# A nanobody against ribosomal protein bS20

The target was the bacterial small ribosomal subunit protein bS20: MAHHKSAIKRLKTNEKSRVRNHSAKSRCRTLEKNLRAAVQSGKKNEAETQLQVVQKALDQARSHGILKAETVSRKKGRLMKLVNQLTA

The starting design was a 126-residue nanobody: QVQLQESGGGLVQAGGSLRLSCAASERISDDYVMGWFRQGPGKEREFAAAITGIEDITYYADSVKGRFTISRDNDKNTVYLQMNSLKPDDTAVYYCAASRRISYFLRGLVGGIDYWGQGTQVTVSS

The two are predicted to dock like this:
């Protein structure tokens, strides 16, 4: 009797987690795109601001288990190097 | 020490195309921006195109935008400049360059460039 309700609850919980994880990854990708656009335009101050926004989103995704710590560390390092190339 | 070697220059009719290559003697760190400057007869060396090692972000001088395309291969030892719709004004010696700073390319600050190639002549006849 109770097994069907338990299985239904797990299906709903799994779908909610899937949607949340997809949305968080999509937000990170969008913010990275915005940062790349700022770097493309050569606007140092805008790029530095967008870098902070991207770093925060990546750290949040790491803390929620959505992205691995290694992935976040690599992305942050690469994006920081990219922005620093504008400060020349 | 890194050595840069250009190839692909030559004589071409106006409206034609050429592809320049720049090979590095060893793998260049993705910290480097790579690109091209050019020096026409009696002119100063000027920026043409650049590509970052990180995210392959490209920049072009206004005079070549829409006609030139810079790219690089997967191992990042070679950078290419595809030059389409060539004009006599594009006649120049084309130099491959590498620097850690995007601004040295964009601002034409040749003294800030870490590595230069020997140059390859491109001549566009009318």
């Amino acid at each position: 009797m109770a097994h069907h309700k338990s299985a239904i609850k797990r299906l709903k919980t799994n779908e909610k987690s899937r949607v949340r994880n997809h949305s968080a990854k999509s937000r990170c990708r969008t913010l990275e795109k915005n940062l790349r656009a700022a770097v493309q335009s050569g606007k140092k101050n805008e790029a530095e601001t967008q870098l902070q926004v991207v770093q925060k989103a990546l750290d949040q995704a790491r803390s929620h288990g959505i992205l691995k710590a290694e992935t976040v560390s690599r992305k942050k390092g690469r994006l920081m190097k990219l922005v620093n190339q504008l400060t020349a | 020490q890194v050595q840069l070697q250009e190839s692909g220059g030559g004589l071409v009719q106006a409206g034609g195309s050429l592809r320049l290559s720049c090979a590095a003697s060893e793998r260049i760190s993705d910290d480097y921006v790579m690109g091209w400057f050019r020096q026409g007869p009696g002119k100063e060396r000027e920026f043409a195109a650049a590509i970052t090692g990180i995210e392959d972000i490209t920049y072009y001088a206004d005079s070549v935008k829409g006609r030139f395309t810079i790219s690089r291969d997967n191992d990042k030892n070679t950078v290419y400049l595809q030059m389409n719709s060539l004009k006599p004004d594009d006649t120049a010696v084309y130099y491959c360059a590498a620097s850690r700073r995007i601004s040295y390319f964009l601002r034409g600050l040749v003294g800030g460039i870490d590595y230069w190639g020997q140059g390859t002549q491109v001549t566009v006849s009318s």

The site was a helical surface of the target, where V39, L82 and L86 lay among the basic R36, R78 and K81 and the polar Q40 and Q85. The nanobody's CDR2 loop covered the area around L82, while CDR1 and CDR3 approached Q85. Residues are numbered sequentially along each chain, not by an antibody scheme. All structures and outcomes here were computationally predicted, and none was tested experimentally.

## CDR2 and the surface around L82

The first candidate combined T to A at position 52, E to G at position 55 and S to T at position 103, and was a poorer predicted binder. Originally, T52 and E55 both lay against the target's L82, and E55 formed a salt bridge with its R36. The candidate could not be placed reliably, and no single edit could be blamed.

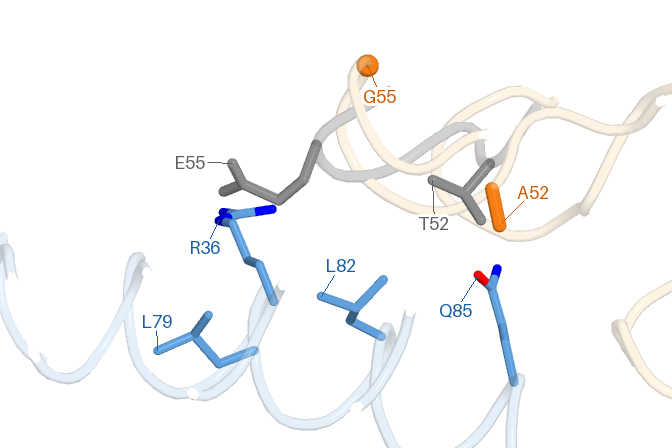
E to G at position 55 and T to A at position 52 near R36, L82 and Q85, with old side chains gray, new ones orange and target residues blue. Only one of the repeated predictions is pictured each time, with dashes for its possible hydrogen bonds; some don't hold up in repeat predictions, and the text doesn't count them.

Changing I to W at position 54 gave a poorer predicted binder. I54 had nestled against the target's R78, K81 and L82, whereas the indole left the binding mode uncertain.

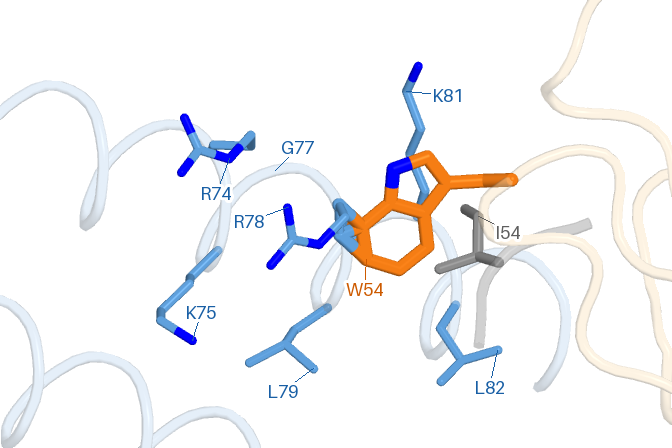
I to W at position 54, near the target's R78, K81 and L82.

With I to W at position 57, the nanobody was a far better predicted binder and became the best design so far. I57 had touched the target's R36, V39, Q40 and L82. W57 kept R36 and L82 but exchanged the others for L35 and L79, plausibly burying more hydrophobic surface. Nearby, the binder's E55 gained salt bridges to the target's K75 and R78.

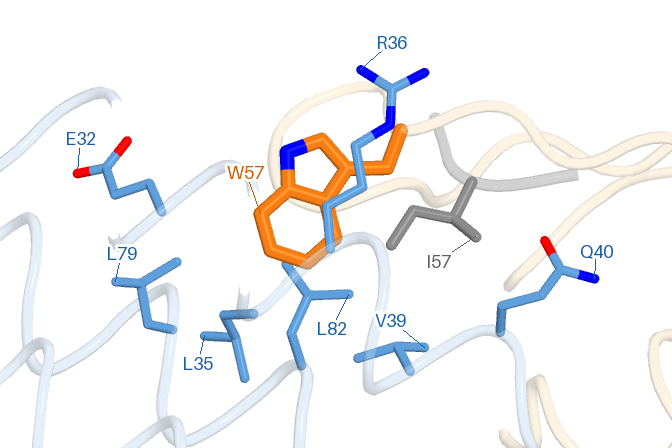
I to W at position 57, near the target's L35, R36, L79 and L82.

E to L at position 55 then produced a far poorer predicted binder. Leucine contacted the target's R78, L79 and L82, but could not replace the salt bridges to K75 and R78, which probably mattered in this arrangement.

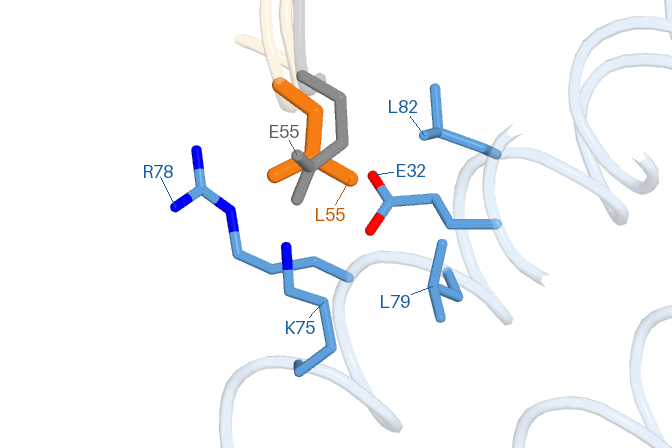
E to L at position 55, near the target's K75, R78, L79 and L82.

## The CDR2 flanks

A candidate with Y to W at position 59 was a far poorer predicted binder. Y59 had rested on the target's R36, V39 and Q40 and hydrogen-bonded to the R36 backbone. With tryptophans at both 57 and 59, no dependable placement emerged, perhaps because of crowding.

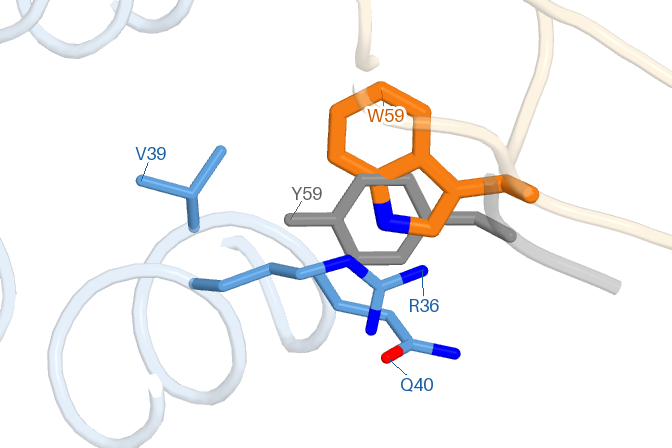
Y to W at position 59, near the target's R36, V39 and Q40.

Y to T at the same position made a far poorer predicted binder, again without a settled orientation. Threonine was probably too short to cover the surface that the ring had reached.

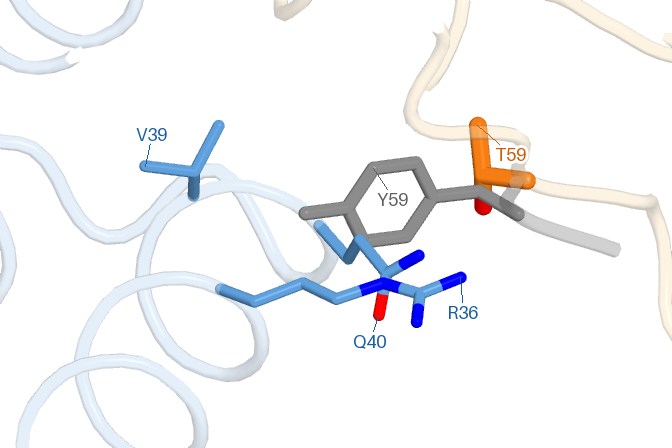
Y to T at position 59, near the target's R36, V39 and Q40.

After T to S at position 52, the design was a far poorer predicted binder and could not be docked with confidence. Serine keeps the hydroxyl but lacks the methyl, suggesting that the fit of T52 against the target's L82 depended on that small group.

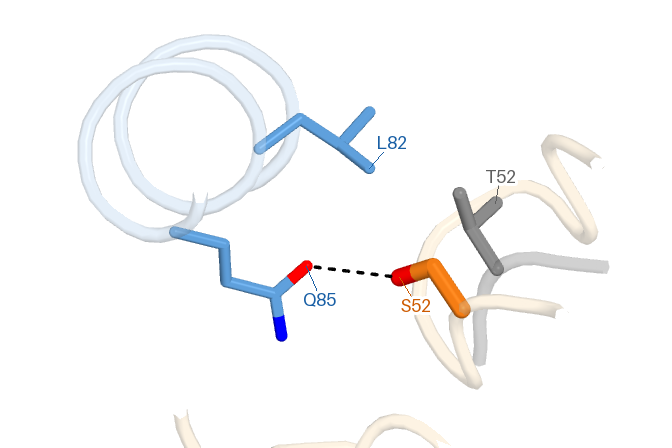
T to S at position 52, near the target's L82 and Q85.

## The loops around Q85

The next candidate carried R to P at position 101, S to K at position 103 and Y to K at position 104. It was a poorer predicted binder. R101 had hydrogen-bonded to the target's N84 backbone, and S103 to its G42 and T87 backbone. P101 instead leaned on the target's L86, while the lysines made little or no contact. Both the lost bonds and the extra positive charge near a basic target may have contributed.

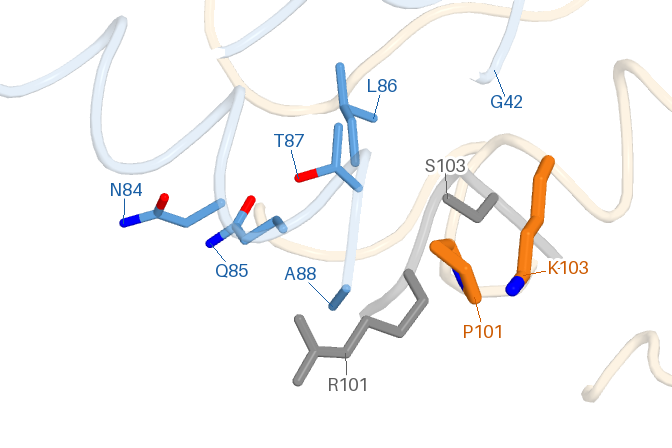
R to P at position 101 and S to K at position 103, near the target's G42, N84, L86 and T87.

D to T at position 30, in CDR1, yielded a poorer predicted binder. Both residues only grazed the target, so direct contacts explained little. Removing a negative charge near the target's R78 and K81 may have cost some attraction, and the binder's S103 also lost its hold on T87.

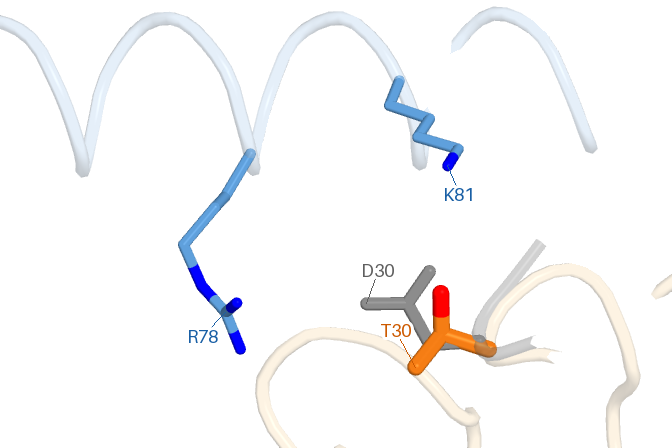
D to T at position 30, near the target's R78 and K81.

Together, Y to H at position 32, I to Y at position 54 and R to N at position 100 left a comparable predicted binder, and were not kept. Positions 32 and 100 still only brushed the target's Q85. Y54 covered R78, K81 and L82 as isoleucine had, so a ring could be accommodated there, at least in this combination.

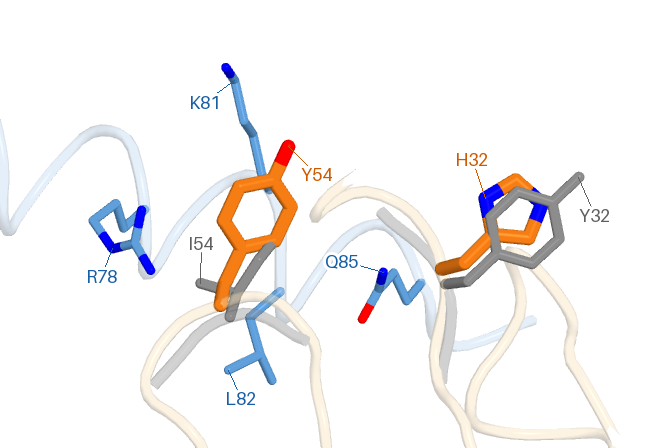
I to Y at position 54 and Y to H at position 32, near the target's R78, K81, L82 and Q85.

## Packing from V39 to L86

Combining W to I at position 57, Y to W at position 59 and S to L at position 103 gave a better predicted binder, which became the best design so far. I57 recovered its original contacts. W59 lay on the target's V39 and Q40 and hydrogen-bonded to the Q40 backbone, while L103 traded serine's hydrogen bonds for hydrophobic contact with L86. The binder's E55 again faced R36 and lost its bridge to K75. The smaller residue at 57 may have made room for W59, although the edits' contributions could not be separated.

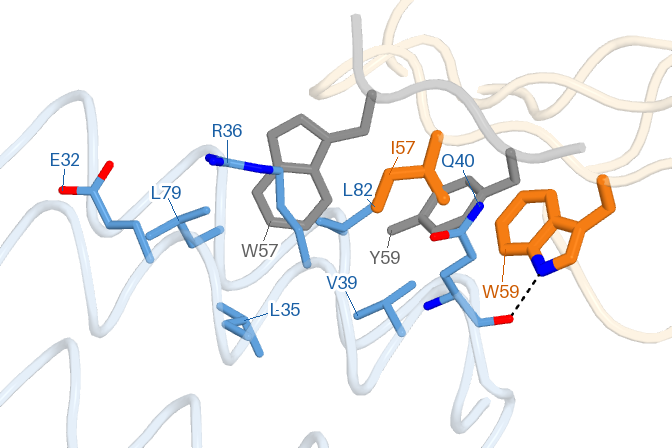
W to I at position 57 and Y to W at position 59, near the target's R36, V39, Q40 and L82.

G to L at position 53, I to L at position 54 and R to S at position 101 resulted in a far poorer predicted binder. L53 found no lasting partner, L54 kept isoleucine's neighbours, and S101 bonded to the target's T87 backbone in place of touching A88. In CDR1, D30 switched its salt bridge from the target's R78 to K81, and D31 lost its own. Replacing the flexible glycine may have strained CDR2, but that edit was not isolated.

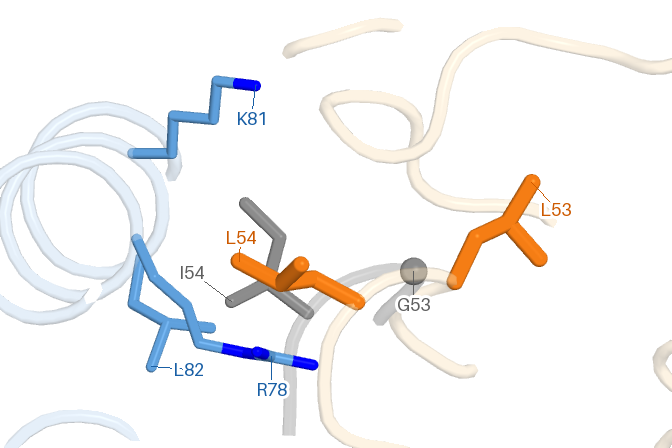
I to L at position 54 and G to L at position 53, near the target's R78, K81 and L82.

The candidate with L to F at position 103 was a far poorer predicted binder. The ring lay on the target's A88 rather than L86, and the binder's I102 lost L86 too. Leucine's shape apparently suited this patch better than a rigid ring did.

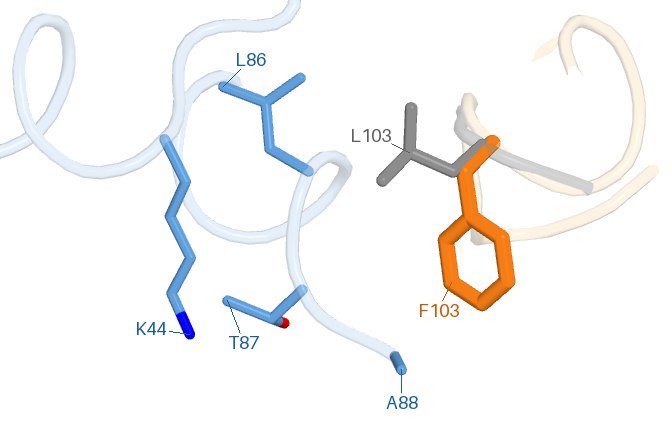
L to F at position 103, near the target's L86, T87 and A88.

E to A at position 55, W to Y at position 59 and R to N at position 101 made a far poorer predicted binder, with a different orientation. A55 lost glutamate's contacts with the target's R36, L79 and L82, and Y59 only skimmed S41. N101 now occupied V39, Q40 and L86, so the interface had rearranged as a whole.

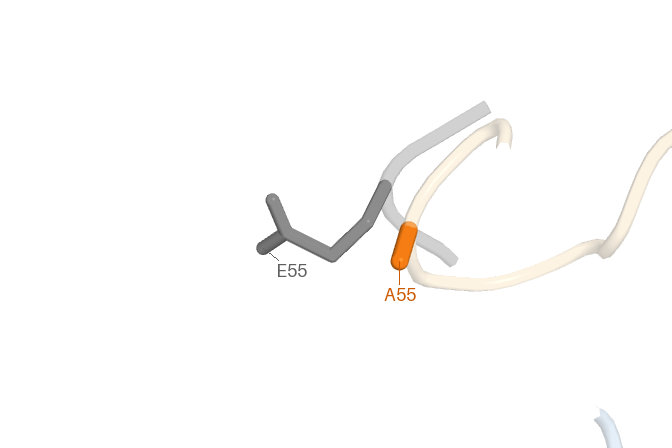
E to A at position 55, with the old binder laid onto the new pose and no target residue close enough to draw.

## The centre of the site and its rim

T to N at position 52 led to a poorer predicted binder. Asparagine hydrogen-bonded to the target's Q85 but gave up L82, and the binder's I57 slipped off V39. As with serine, the loss of threonine's branched shape seemed to matter.

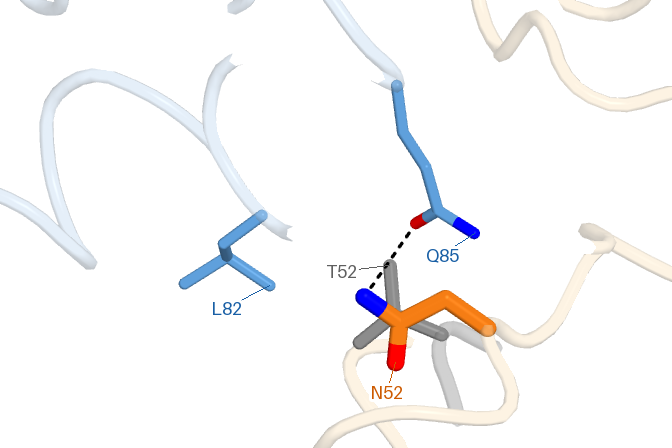
T to N at position 52, near the target's L82 and Q85.

With I to M at position 54, the candidate was a far poorer predicted binder. Methionine retained the target's R78 but lost K81 and L82, suggesting that hydrophobicity was insufficient without a matching shape.

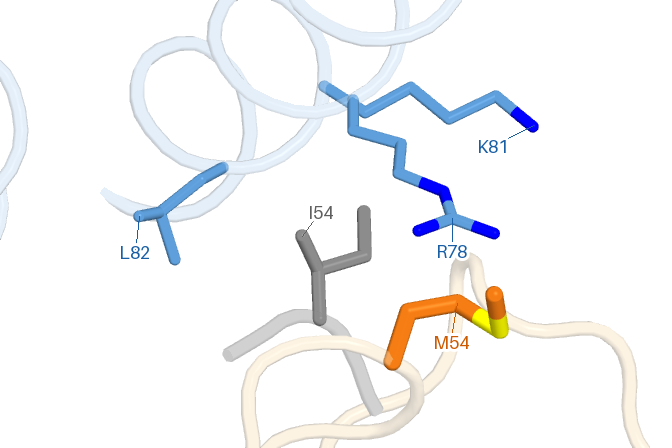
I to M at position 54, near the target's R78, K81 and L82.

E to L at position 55, now made beside I57 and W59, gave a better predicted binder and was carried forward. Leucine gave up the salt bridge to the target's R36 but kept the packing against R36, L79 and L82. It also reached the target's E32 and hydrogen-bonded to R36 through its own backbone. Beside W57, the same edit had removed bridges to K75 and R78. Here it probably cost less and gave a largely nonpolar patch a better-matched partner.

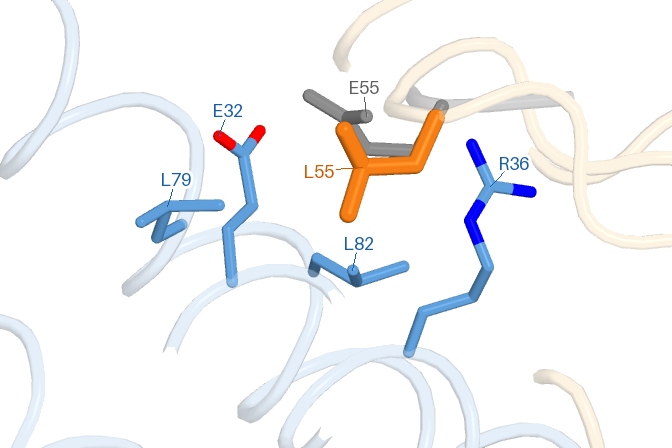
E to L at position 55, near the target's E32, R36, L79 and L82.

Y to F at position 32 produced an essentially equivalent predicted binder and was not retained. Either ring made only glancing contact with the target's Q85, so the hydroxyl seemed dispensable.

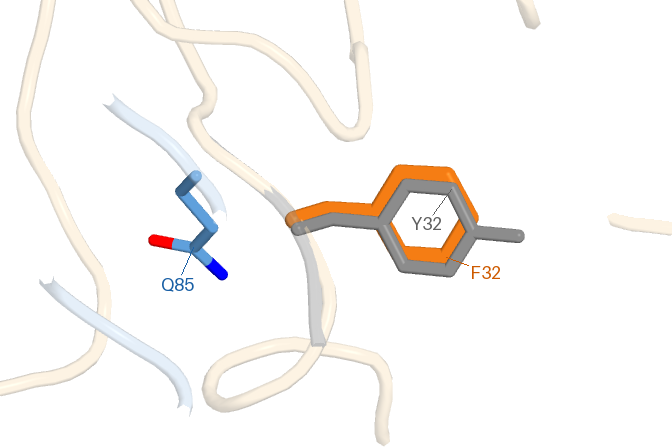
Y to F at position 32, near the target's Q85.

A candidate with D to S at position 31, T to L at position 58 and I to R at position 102 was a far poorer predicted binder, with no trustworthy placement. D31 had paired with the target's K81, T58 had hydrogen-bonded to Q40, and I102 had lain against Q85 and L86. Any of the edits could have been responsible.

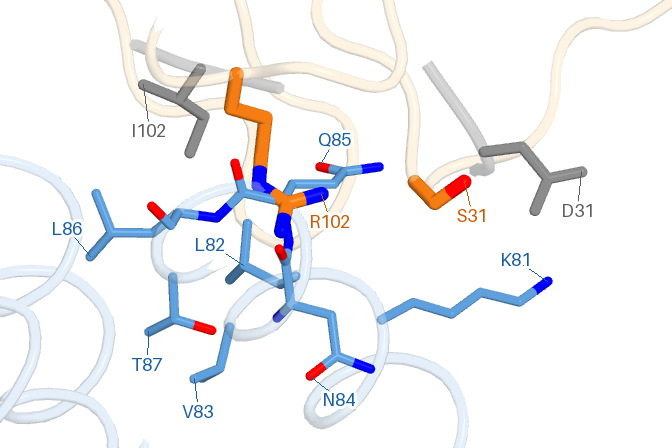
I to R at position 102 and D to S at position 31 near the target's K81, Q85 and L86, with the variant laid onto the earlier design's pose.

## The whole interface

The best design overall differed from the start by E to L at position 55, Y to W at position 59 and S to L at position 103. It was a far better predicted binder, with a confidently modelled interface.

Its sequence was: QVQLQESGGGLVQAGGSLRLSCAASERISDDYVMGWFRQGPGKEREFAAAITGILDITWYADSVKGRFTISRDNDKNTVYLQMNSLKPDDTAVYYCAASRRILYFLRGLVGGIDYWGQGTQVTVSS

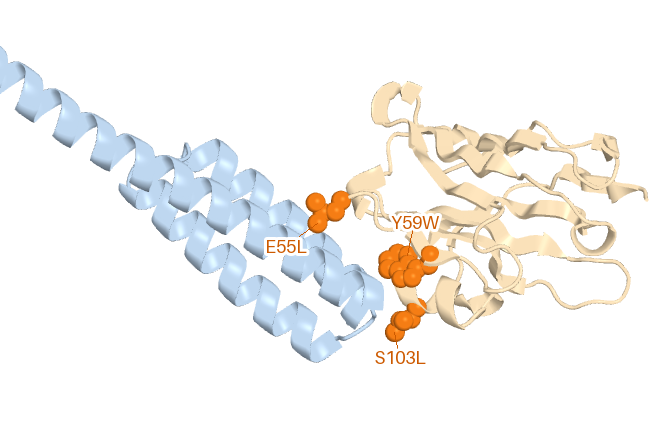
The final complex, with the target pale blue, the binder pale orange and side chains that differ from the start as orange spheres.

The predictions favored a close-fitting, largely hydrophobic CDR2. The binder's T52, I54, L55 and I57 surrounded the target's L82, and W59 covered V39 and Q40. In CDR3, the aliphatic I102 and L103 met the target's L86. Around this core, the acidic D30 and D31 paired with the target's R78 and K81, and backbone hydrogen bonds engaged Q40 and Q85.

The predictions disfavored serine or asparagine at the binder's position 52, tryptophan or methionine at 54, threonine at 59, phenylalanine at 103 and loss of the charge at 30. They also made the choices conditional on their neighbours: L55 and W59 were each unfavorable beside W57, but both belonged to the best design, where position 57 was isoleucine.